# Mutating a nanobody against a TNT domain-containing protein

The target is a TNT domain-containing protein from Lactobacillales, or possibly one domain of it: MTLENGEVAYKSADLVNGQPVLVRSRNFLDEAGKIKWPAANGFVVDSAGNPITKPANLKAGQVIDRFGSNSGRFTSPVENGQKLAYDTRGLPYPEGYQIYHQYEVVKDINKANYEKAYNQLNDMDKFQLKMDMEEFGFRPEDIYNPQRGEIAKIFGQGGGIQIQLGTSVNWYEKLGFLREVKR

The starting binder is a 122-residue nanobody: QVQLVESGGGLVQAGGSLRLSCAASGRTSSIATTAWFRRAPGKEREFVAAITFKRGTLYYTDSVKGRFTISRDHAKNTVSLQMNSLRPEDTAVYYCAALIPIPFTDILDISWGQGTRVTVSA

Predicted complex (target, then binder):
Amino acid sequence: MTLENGEVAYKSADLVNGQPVLVRSRNFLDEAGKIKWPAANGFVVDSAGNPITKPANLKAGQVIDRFGSNSGRFTSPVENGQKLAYDTRGLPYPEGYQIYHQYEVVKDINKANYEKAYNQLNDMDKFQLKMDMEEFGFRPEDIYNPQRGEIAKIFGQGGGIQIQLGTSVNWYEKLGFLREVKR
Amino acid sequence: QVQLVESGGGLVQAGGSLRLSCAASGRTSSIATTAWFRRAPGKEREFVAAITFKRGTLYYTDSVKGRFTISRDHAKNTVSLQMNSLRPEDTAVYYCAALIPIPFTDILDISWGQGTRVTVSA
């Protein structure tokens, strides 16, 4: 199908709120029409198949960005005001269908700052974070140790840098680590 | 979409018991966790108890441990809260909440019931 902005898109069999998730290439779909998600979150892997990543060590003043809502956890660095090209990010969606966001790191993402921020959450947010940890299988360590690595040739040319947050951007905003900025 | 209906509230004397029920309808297979919260007059809503559906893990706030028991009847899509040894401090509107994963995200959405009033007289 052709989108309003002239992009060609393909309906997948994956549904969100009853609507097909769109992809920018038919080659991103399996025989059942489902999106072919990579096993290693799209990171380049070593000879054993393990993702090649290192701690992102996000410090106050750094900027990261994302094509998509604050409910996701995959981001990229913005360095010297320059964002990575879309096709290097391992994203299957049409670019024009994604809302672009930039976030400034407000305070160093580390254990001490996480513990302070967690203790200041109200009871509802503490409960919800605990339930999210159980449901989605992440731990506090994942939150204060985001991982970075190069994206493989998956859903495009690859070669960009991905910063995988331990949970959604939304949680990093609630914990006071990230603030959305205009670019 | 999930709809929740609480029942079982009422007036009871201190030391007595009540059993609250939360009946779920709609897309109930999507529910990951059901929880009870309560709101006393002039206070914020506070957590009471929860049961996770995959592992059956039970959570209780300290003030209700040993007195309240949360349980699930999967066949009837119902979660219950047995409240024993009730105290005047337990007086509140009790709300059922269902936590539902949003596809392609790391977020649980929350659907709330309308609440059922529990009054514990001295």
């Amino acid at each position: 199908m052709t989108l309003e902005n002239g992009e060609v898109a393909y309906k997948s069999a994956d549904l969100v709120n009853g609507q097909p998730v769109l992809v920018r290439s038919r080659n991103f779909l399996d025989e059942a029409g489902k999106i072919k998600w990579p096993a290693a979150n799209g990171f380049v892997v070593d000879s054993a198949g393990n993702p090649i990543t290192k701690p992102a060590n996000l410090k106050a003043g750094q900027v990261i960005d994302r094509f998509g809502s604050n409910s996701g956890r995959f981001t990229s660095p913005v360095e010297n005001g320059q964002k990575l090209a879309y096709d290097t990010r391992g994203l299957p969606y049409p670019e024009g269908y994604q809302i672009y966001h930039q976030y400034e790191v407000v305070k160093d993402i580390n254990k001490a700052n996480y513990e302070k921020a967690y203790n200041q959450l109200n009871d509802m947010d503490k409960f919800q974070l605990k339930m999210d940890m159980e449901e989605f299988g992440f731990r506090p360590e994942d939150i204060y140790n985001p991982q970075r690595g190069e994206i493989a040739k998956i859903f495009g040319q690859g070669g960009g840098i991905q910063i995988q947050l331990g949970t959604s951007v939304n949680w990093y905003e609630k914990l006071g680590f990230l603030r959305e900025v205009k670019r | 979409q999930v709809q929740l209906v609480e029942s079982g509230g009422g007036l009871v004397q201190a030391g007595g018991s009540l059993r609250l029920s939360c009946a779920a309808s709609g897309r109930t297979s999507s529910i990951a966790t059901t929880a009870w919260f309560r709101r006393a007059p002039g206070k914020e809503r506070e957590f009471v108890a929860a049961i996770t559906f995959k592992r059956g893990t039970l959570y209780y706030t300290d003030s209700v441990k040993g007195r309240f028991t949360i349980s699930r009847d999967h066949a009837k899509n119902t979660v219950s809260l047995q409240m024993n040894s009730l105290r005047p401090e337990d007086t509140a509107v009790y709300y059922c909440a269902a936590l539902i994963p949003i596809p392609f995200t790391d977020i649980l959405d929350i659907s709330w019931g309308q609440g059922t009033r529990v009054t514990v007289s001295a």

The site centers on a helical stretch of the target, where hydrophobic Met124, Phe127, Met131 and Phe136 lie among acidic Asp123, Asp132, Glu134 and Glu135. Target loops add Val16, Ser71, Arg73, Thr167 and Ser168, among others.

All structures and binding changes here are computed from modelled interfaces, not measured. Numbering is sequential along each chain rather than by an antibody scheme. Each step mutates the current lead, initially the starting nanobody.

## Leu108→Trp

What does a larger side chain do at this CDR3 position? It is predicted to impair binding. Leu108 lies against the target's Met131, Asp132, Glu135 and Phe136, with a backbone hydrogen bond to Gln128. The variant cannot be placed reliably, so one can only infer that tryptophan fits poorly in this sequence context.

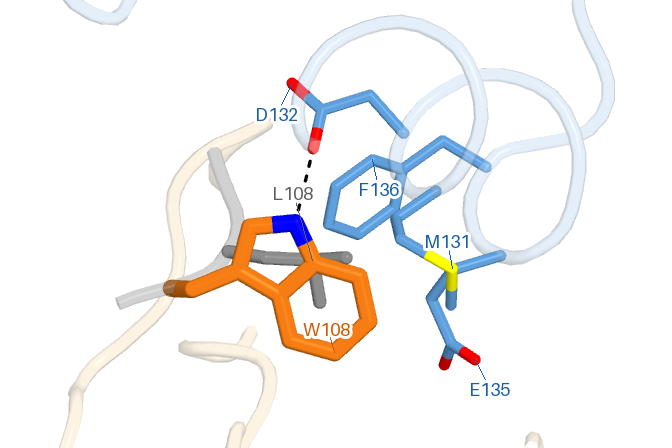
Leu108→Trp is shown with the old side chain gray, the new one orange, and target Met131, Asp132, Glu135 and Phe136 blue. Here and below, any dashes link polar atoms that lie close in one sampled model; the text counts only contacts that most of the models share.

## Arg55→Tyr

Does trading a charge for a ring in CDR2 matter? The mutation is predicted to be neutral and is not kept. Arginine only grazes the target's Glu134, whereas tyrosine rests against it, and the binder's Ala32 and Lys54 gain contacts with target Glu135. These additions bring no clear advantage.

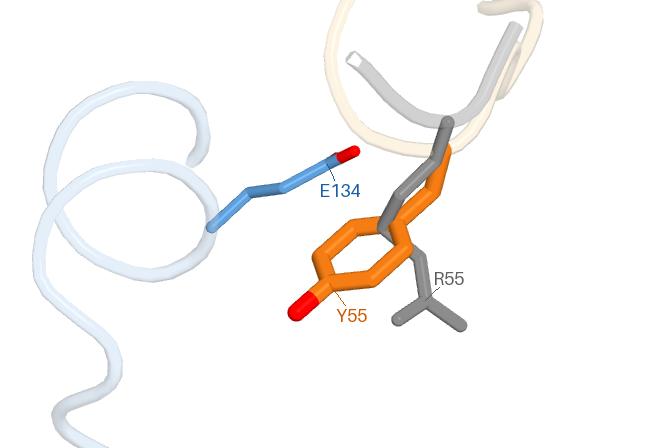
Arg55→Tyr is shown beside target Glu134.

## Pro103→Ile

How does isoleucine fare in place of this CDR3 proline? The calculation is indifferent, and the current lead stands. A glancing contact with the target's Val16 becomes fuller packing, which seems to count for little.

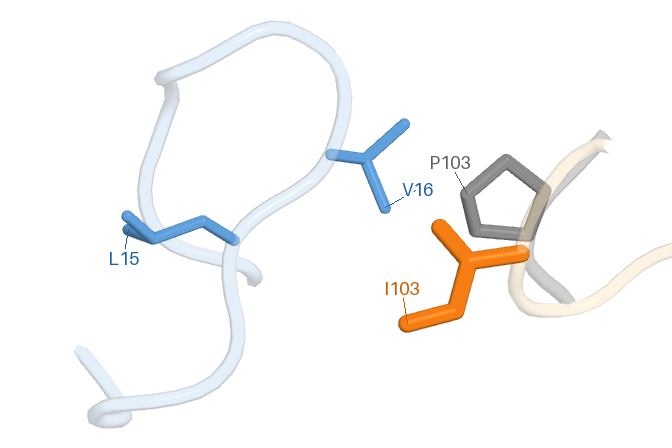
Pro103→Ile appears with target Leu15 and Val16.

## Pro103→Trp

What about tryptophan at the same position? It is predicted to be deleterious. Proline scarcely reaches the target's Val16, and the new contacts are uncertain. Since isoleucine is tolerated, the ring's size or shape is a likelier cause than the loss of proline.

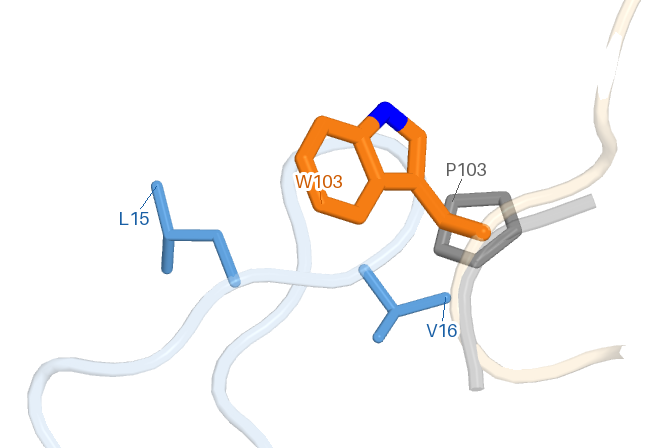
Pro103→Trp appears with target Leu15 and Val16.

## Lys54→Tyr

What follows when this CDR2 lysine becomes aromatic? The mutation is disfavored by the calculation. Lys54 forms a salt bridge with the target's Glu135, which uncharged tyrosine cannot reproduce. That loss may explain the result, though the variant's geometry is unresolved.

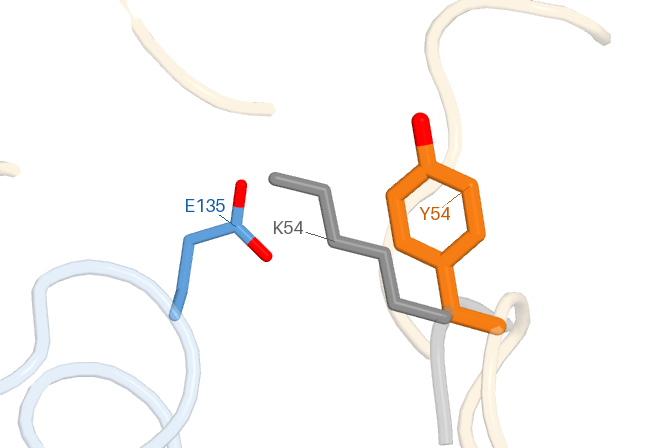
Lys54→Tyr is drawn next to target Glu135.

## Ala50→Lys

What is the effect of a long, charged side chain at this CDR2 position? It is predicted to be strongly deleterious. Ala50 sits against the target's Phe127. No dependable model of the variant emerges, but lysine probably crowds the ring and puts a charge in nonpolar surroundings.

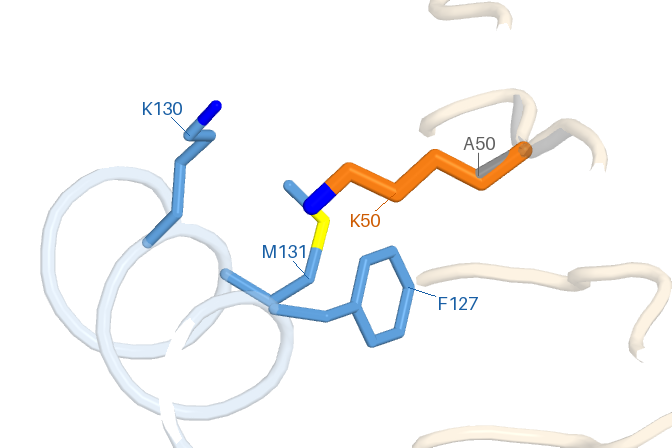
Ala50→Lys is overlaid on the earlier pose, with target Phe127, Lys130 and Met131.

## Thr33→Ala/Tyr59→Arg/Leu99→Asp/Leu108→Pro

How do these mutations across the CDRs fare together? They are predicted to impair binding severely. All the original residues touch the target's Met131, and Leu99 also meets its Phe127. The new arrangement is unclear. Stripping hydrophobic cover from this patch is a plausible cause, but no single mutation can be blamed.

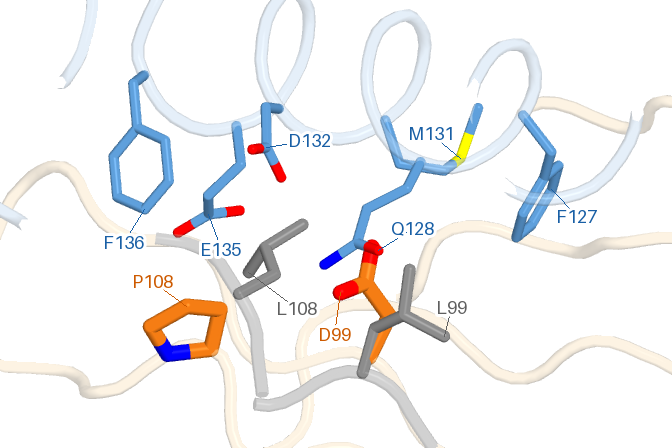
Leu108→Pro and Leu99→Asp are overlaid on the earlier pose, near target Phe127, Met131 and Phe136.

## Arg55→Lys/Pro103→Leu/Ile107→Leu/Leu108→Arg

What does this mostly CDR3 set do? It is heavily disfavored by the calculation. Ile107 contacts the target's Ser71 and Ser168, while Leu108 covers its Met131 and Phe136. Arginine may suit those last, nonpolar neighbors poorly, though the mutations are not separated and the complex is not reliably modelled.

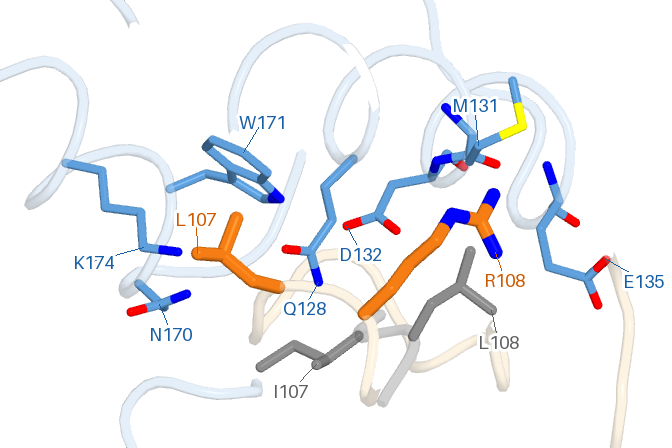
Leu108→Arg and Ile107→Leu are laid onto the earlier pose, near target Met131, Asp132 and Asn170.

## Thr57→Glu/Thr105→Leu/Ile107→Glu/Ile110→Lys

How does the design respond to several new charges and a leucine? The set is predicted to be highly deleterious. Thr57 hydrogen-bonds to target Glu134, Thr105 and Ile107 meet target Ser71, and Ile110 meets target Gln128. The replacements' contacts are unknown, but the glutamates may be repelled by this acidic site.

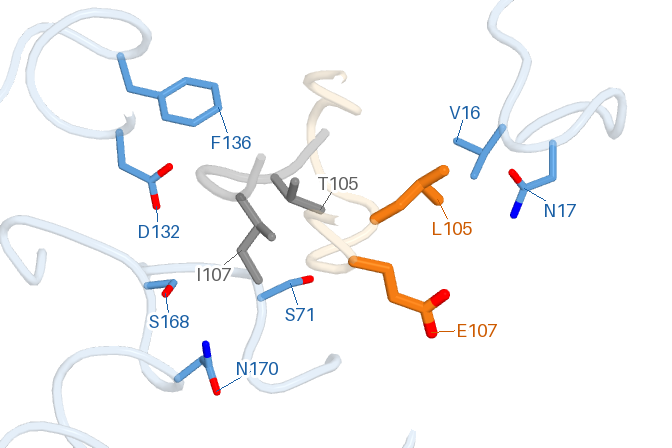
Ile107→Glu and Thr105→Leu are laid onto the earlier pose, near target Ser71, Asp132 and Ser168.

## Tyr59→Trp/Pro101→Lys/Asp106→Gln/Leu108→Lys

What comes of a more positive CDR3 with a larger CDR2 ring? The combination is predicted to impair binding greatly. It removes the side chains that hydrogen-bond to target Glu134 and form a salt bridge with target Arg73, and puts lysines where Pro101 and Leu108 meet target Phe136. No trustworthy structure results, but complementary charge apparently cannot make up for these changes.

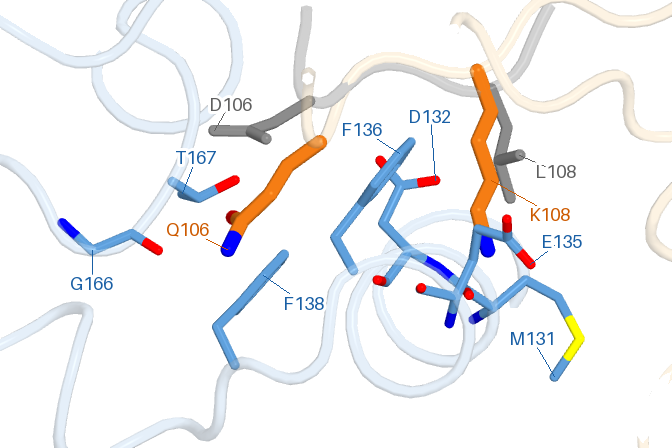
Asp106→Gln and Leu108→Lys are superimposed on the earlier pose, with target Glu135, Phe136 and Thr167.

## Thr33→Phe/Arg55→Lys/Tyr59→Met/Leu108→Tyr

What happens when aromatic rings are redistributed? This step is strongly disfavored by the calculation. Thr33, Tyr59 and Leu108 all adjoin the target's Met131, and methionine cannot keep Tyr59's hydrogen bond to target Glu134. The new rings might also crowd the helix, although their placement is uncertain.

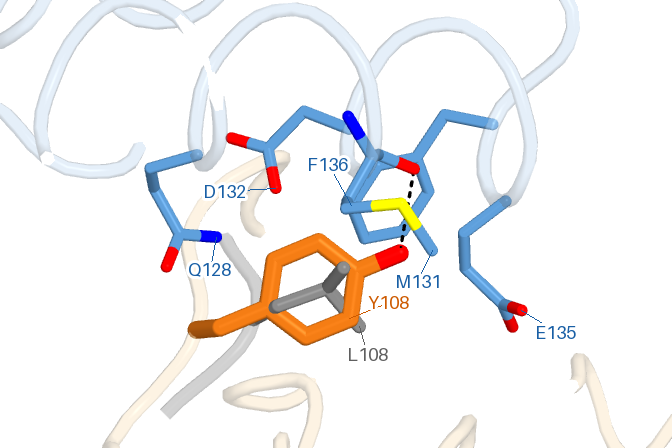
Leu108→Tyr is shown among target Gln128, Met131, Asp132, Glu135 and Phe136.

## Arg55→Ser/Tyr59→Trp/Thr105→Val/Leu108→Phe

How does this set of uncharged replacements compare? It is predicted to be deleterious, so the starting design remains the current lead. Tyr59 again loses the hydroxyl that bonds to target Glu134, and the side chains facing target Ser71 and Met131 change. Without a dependable structure, the cause stays open.

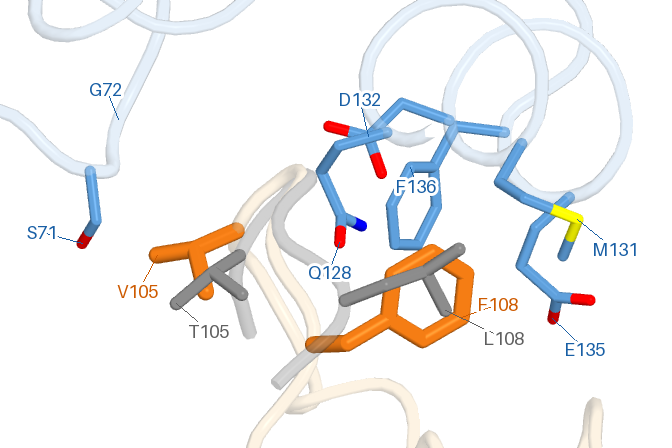
Leu108→Phe and Thr105→Val are shown with target Ser71, Met131 and Phe136.

## Ala32→Arg

What does an arginine in CDR1 do? It is predicted to be neutral and is not adopted. Alanine just brushes the target's Glu135, whereas arginine lies along it and forms a salt bridge. The binder's Leu108 gains a backbone hydrogen bond to target Asp132, but its Pro101 loses contact with target Glu135 and Phe136, so gains and losses may cancel.

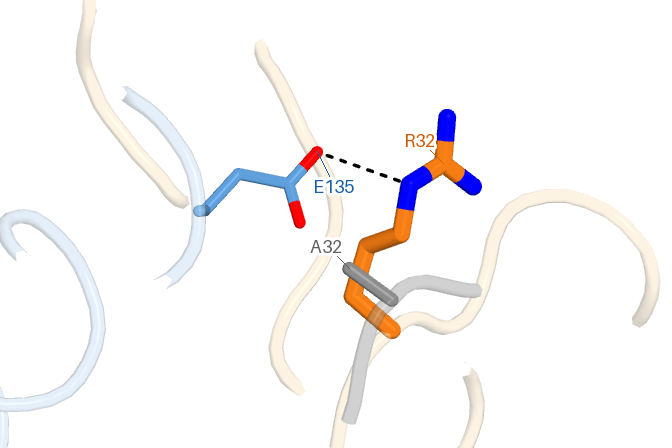
Ala32→Arg is drawn beside target Glu135.

## Ala32→Arg/Arg55→Tyr/Asp106→Leu/Leu108→Trp

What if three earlier mutations are joined by a leucine at 106? The combination is predicted to improve binding and becomes the current lead. Arg32 forms its salt bridge with target Glu135, and Tyr55 rests on target Glu134, adding a backbone hydrogen bond. Leu106 gives up aspartate's salt bridge to target Arg73 and backbone bond to target Ser71, but nestles against the target's Phe136, Thr167 and Ser168.

Trp108 still covers the target's Met131, Glu135 and Phe136, and hydrogen-bonds to Asp132 instead of Gln128. A broad ring with an NH donor plausibly suits this partly nonpolar, partly acidic surface. Elsewhere, the binder's Thr33 and Tyr59 reach target Phe127 and its Thr61 bonds to target Asp123, while its Tyr59 leaves target Met131 and its Phe104 leaves target Val16 and Val21.

Alone, Leu108→Trp is disfavored and the mutations at 32 and 55 are neutral, so context seems to matter. Asp106→Leu is not tested alone, and the credit belongs to the set.

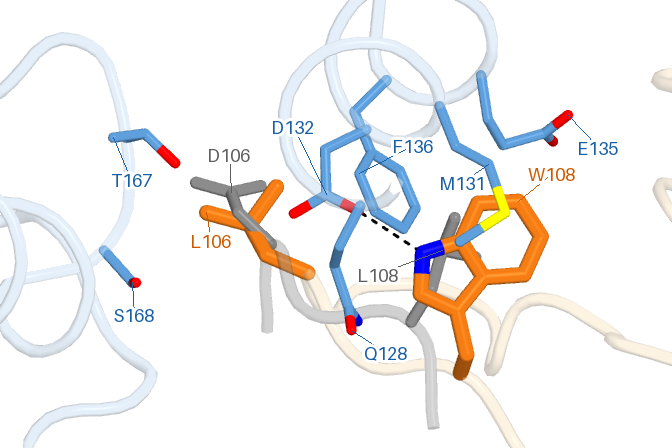
Leu108→Trp and Asp106→Leu are shown with target Met131, Asp132, Phe136, Thr167 and Ser168.

## Leu99→Phe

How does an aromatic ring fare in place of this CDR3 leucine? It is predicted to be beneficial and is carried forward. Like leucine, phenylalanine contacts the target's Phe127 and Met131, and the binder's Thr61 now also rests against target Asp123. The ring may fill the hydrophobic patch better, though its unchanged partners do not establish that.

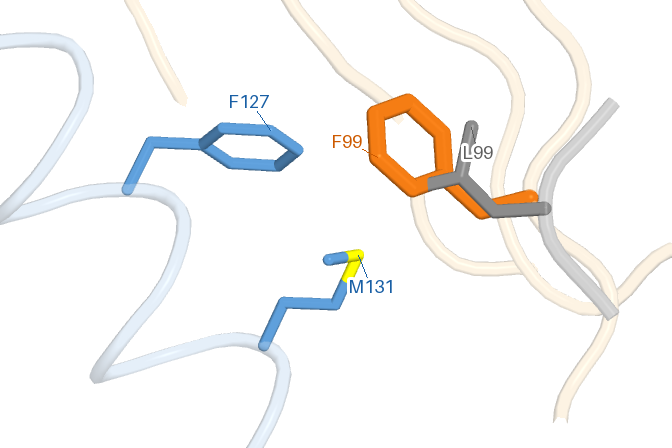
Leu99→Phe appears with target Phe127 and Met131.

## Ile107→Ser

What does a small polar residue do here in CDR3? It is favored by the calculation and joins the current lead. Isoleucine presses on the target's Ser71, whereas serine only skims Ser71 and Phe136. The binder's Leu106 regains the backbone hydrogen bond with target Ser71 and its Phe104 settles on target Asp14 and Val16, although its Phe99 loses contact with target Phe127. A smaller side chain may let the neighboring residues seat better.

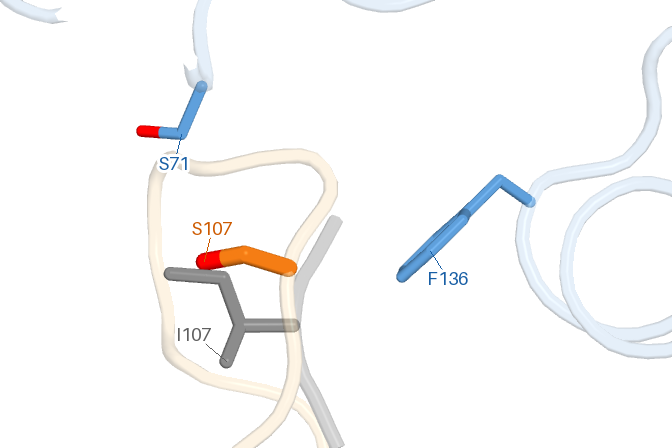
Ile107→Ser appears with target Ser71 and Phe136.

## The resulting design and what the target wants

The best design carries Ala32→Arg/Arg55→Tyr/Leu99→Phe/Asp106→Leu/Ile107→Ser/Leu108→Trp. It is predicted to bind far better than the starting nanobody, and its interface is modelled with confidence.

Its sequence is: QVQLVESGGGLVQAGGSLRLSCAASGRTSSIRTTAWFRRAPGKEREFVAAITFKYGTLYYTDSVKGRFTISRDHAKNTVSLQMNSLRPEDTAVYYCAAFIPIPFTLSWDISWGQGTRVTVSA

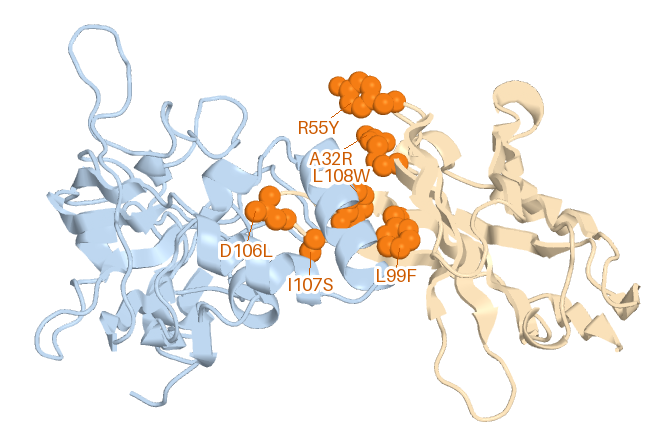
The whole final complex shows the target in pale blue and the binder in pale orange, with mutated side chains as orange spheres.

The predictions favor close, largely hydrophobic cover for the target's Met124, Phe127, Met131 and Phe136. The binder supplies it through aromatic residues at 37, 47, 59, 99 and 108, small ones at 33 and 50, and nonpolar Pro101 and Leu106. Trp108 is favored only in company, arriving with Arg32, Tyr55 and Leu106. Toward the target's loops, the calculation prefers a small serine at 107, with the binder's Phe104 and Leu106 making the contacts.

The target's acidic residues are best matched, in these models, by well-placed partners: the binder's Arg32 for Glu135, Thr52 and Thr57 for Glu134, Trp108 for Asp132 and Thr61 for Asp123. An extra contact alone need not help.

The predictions argue against lysine at binder position 50, tyrosine at 54 and tryptophan at 103. Less certainly, because the mutations come in groups, they also argue against replacing Tyr59, adding glutamates near the acidic helix, or putting charges at 99, 101 and 108, where the binder meets the target's hydrophobic patch.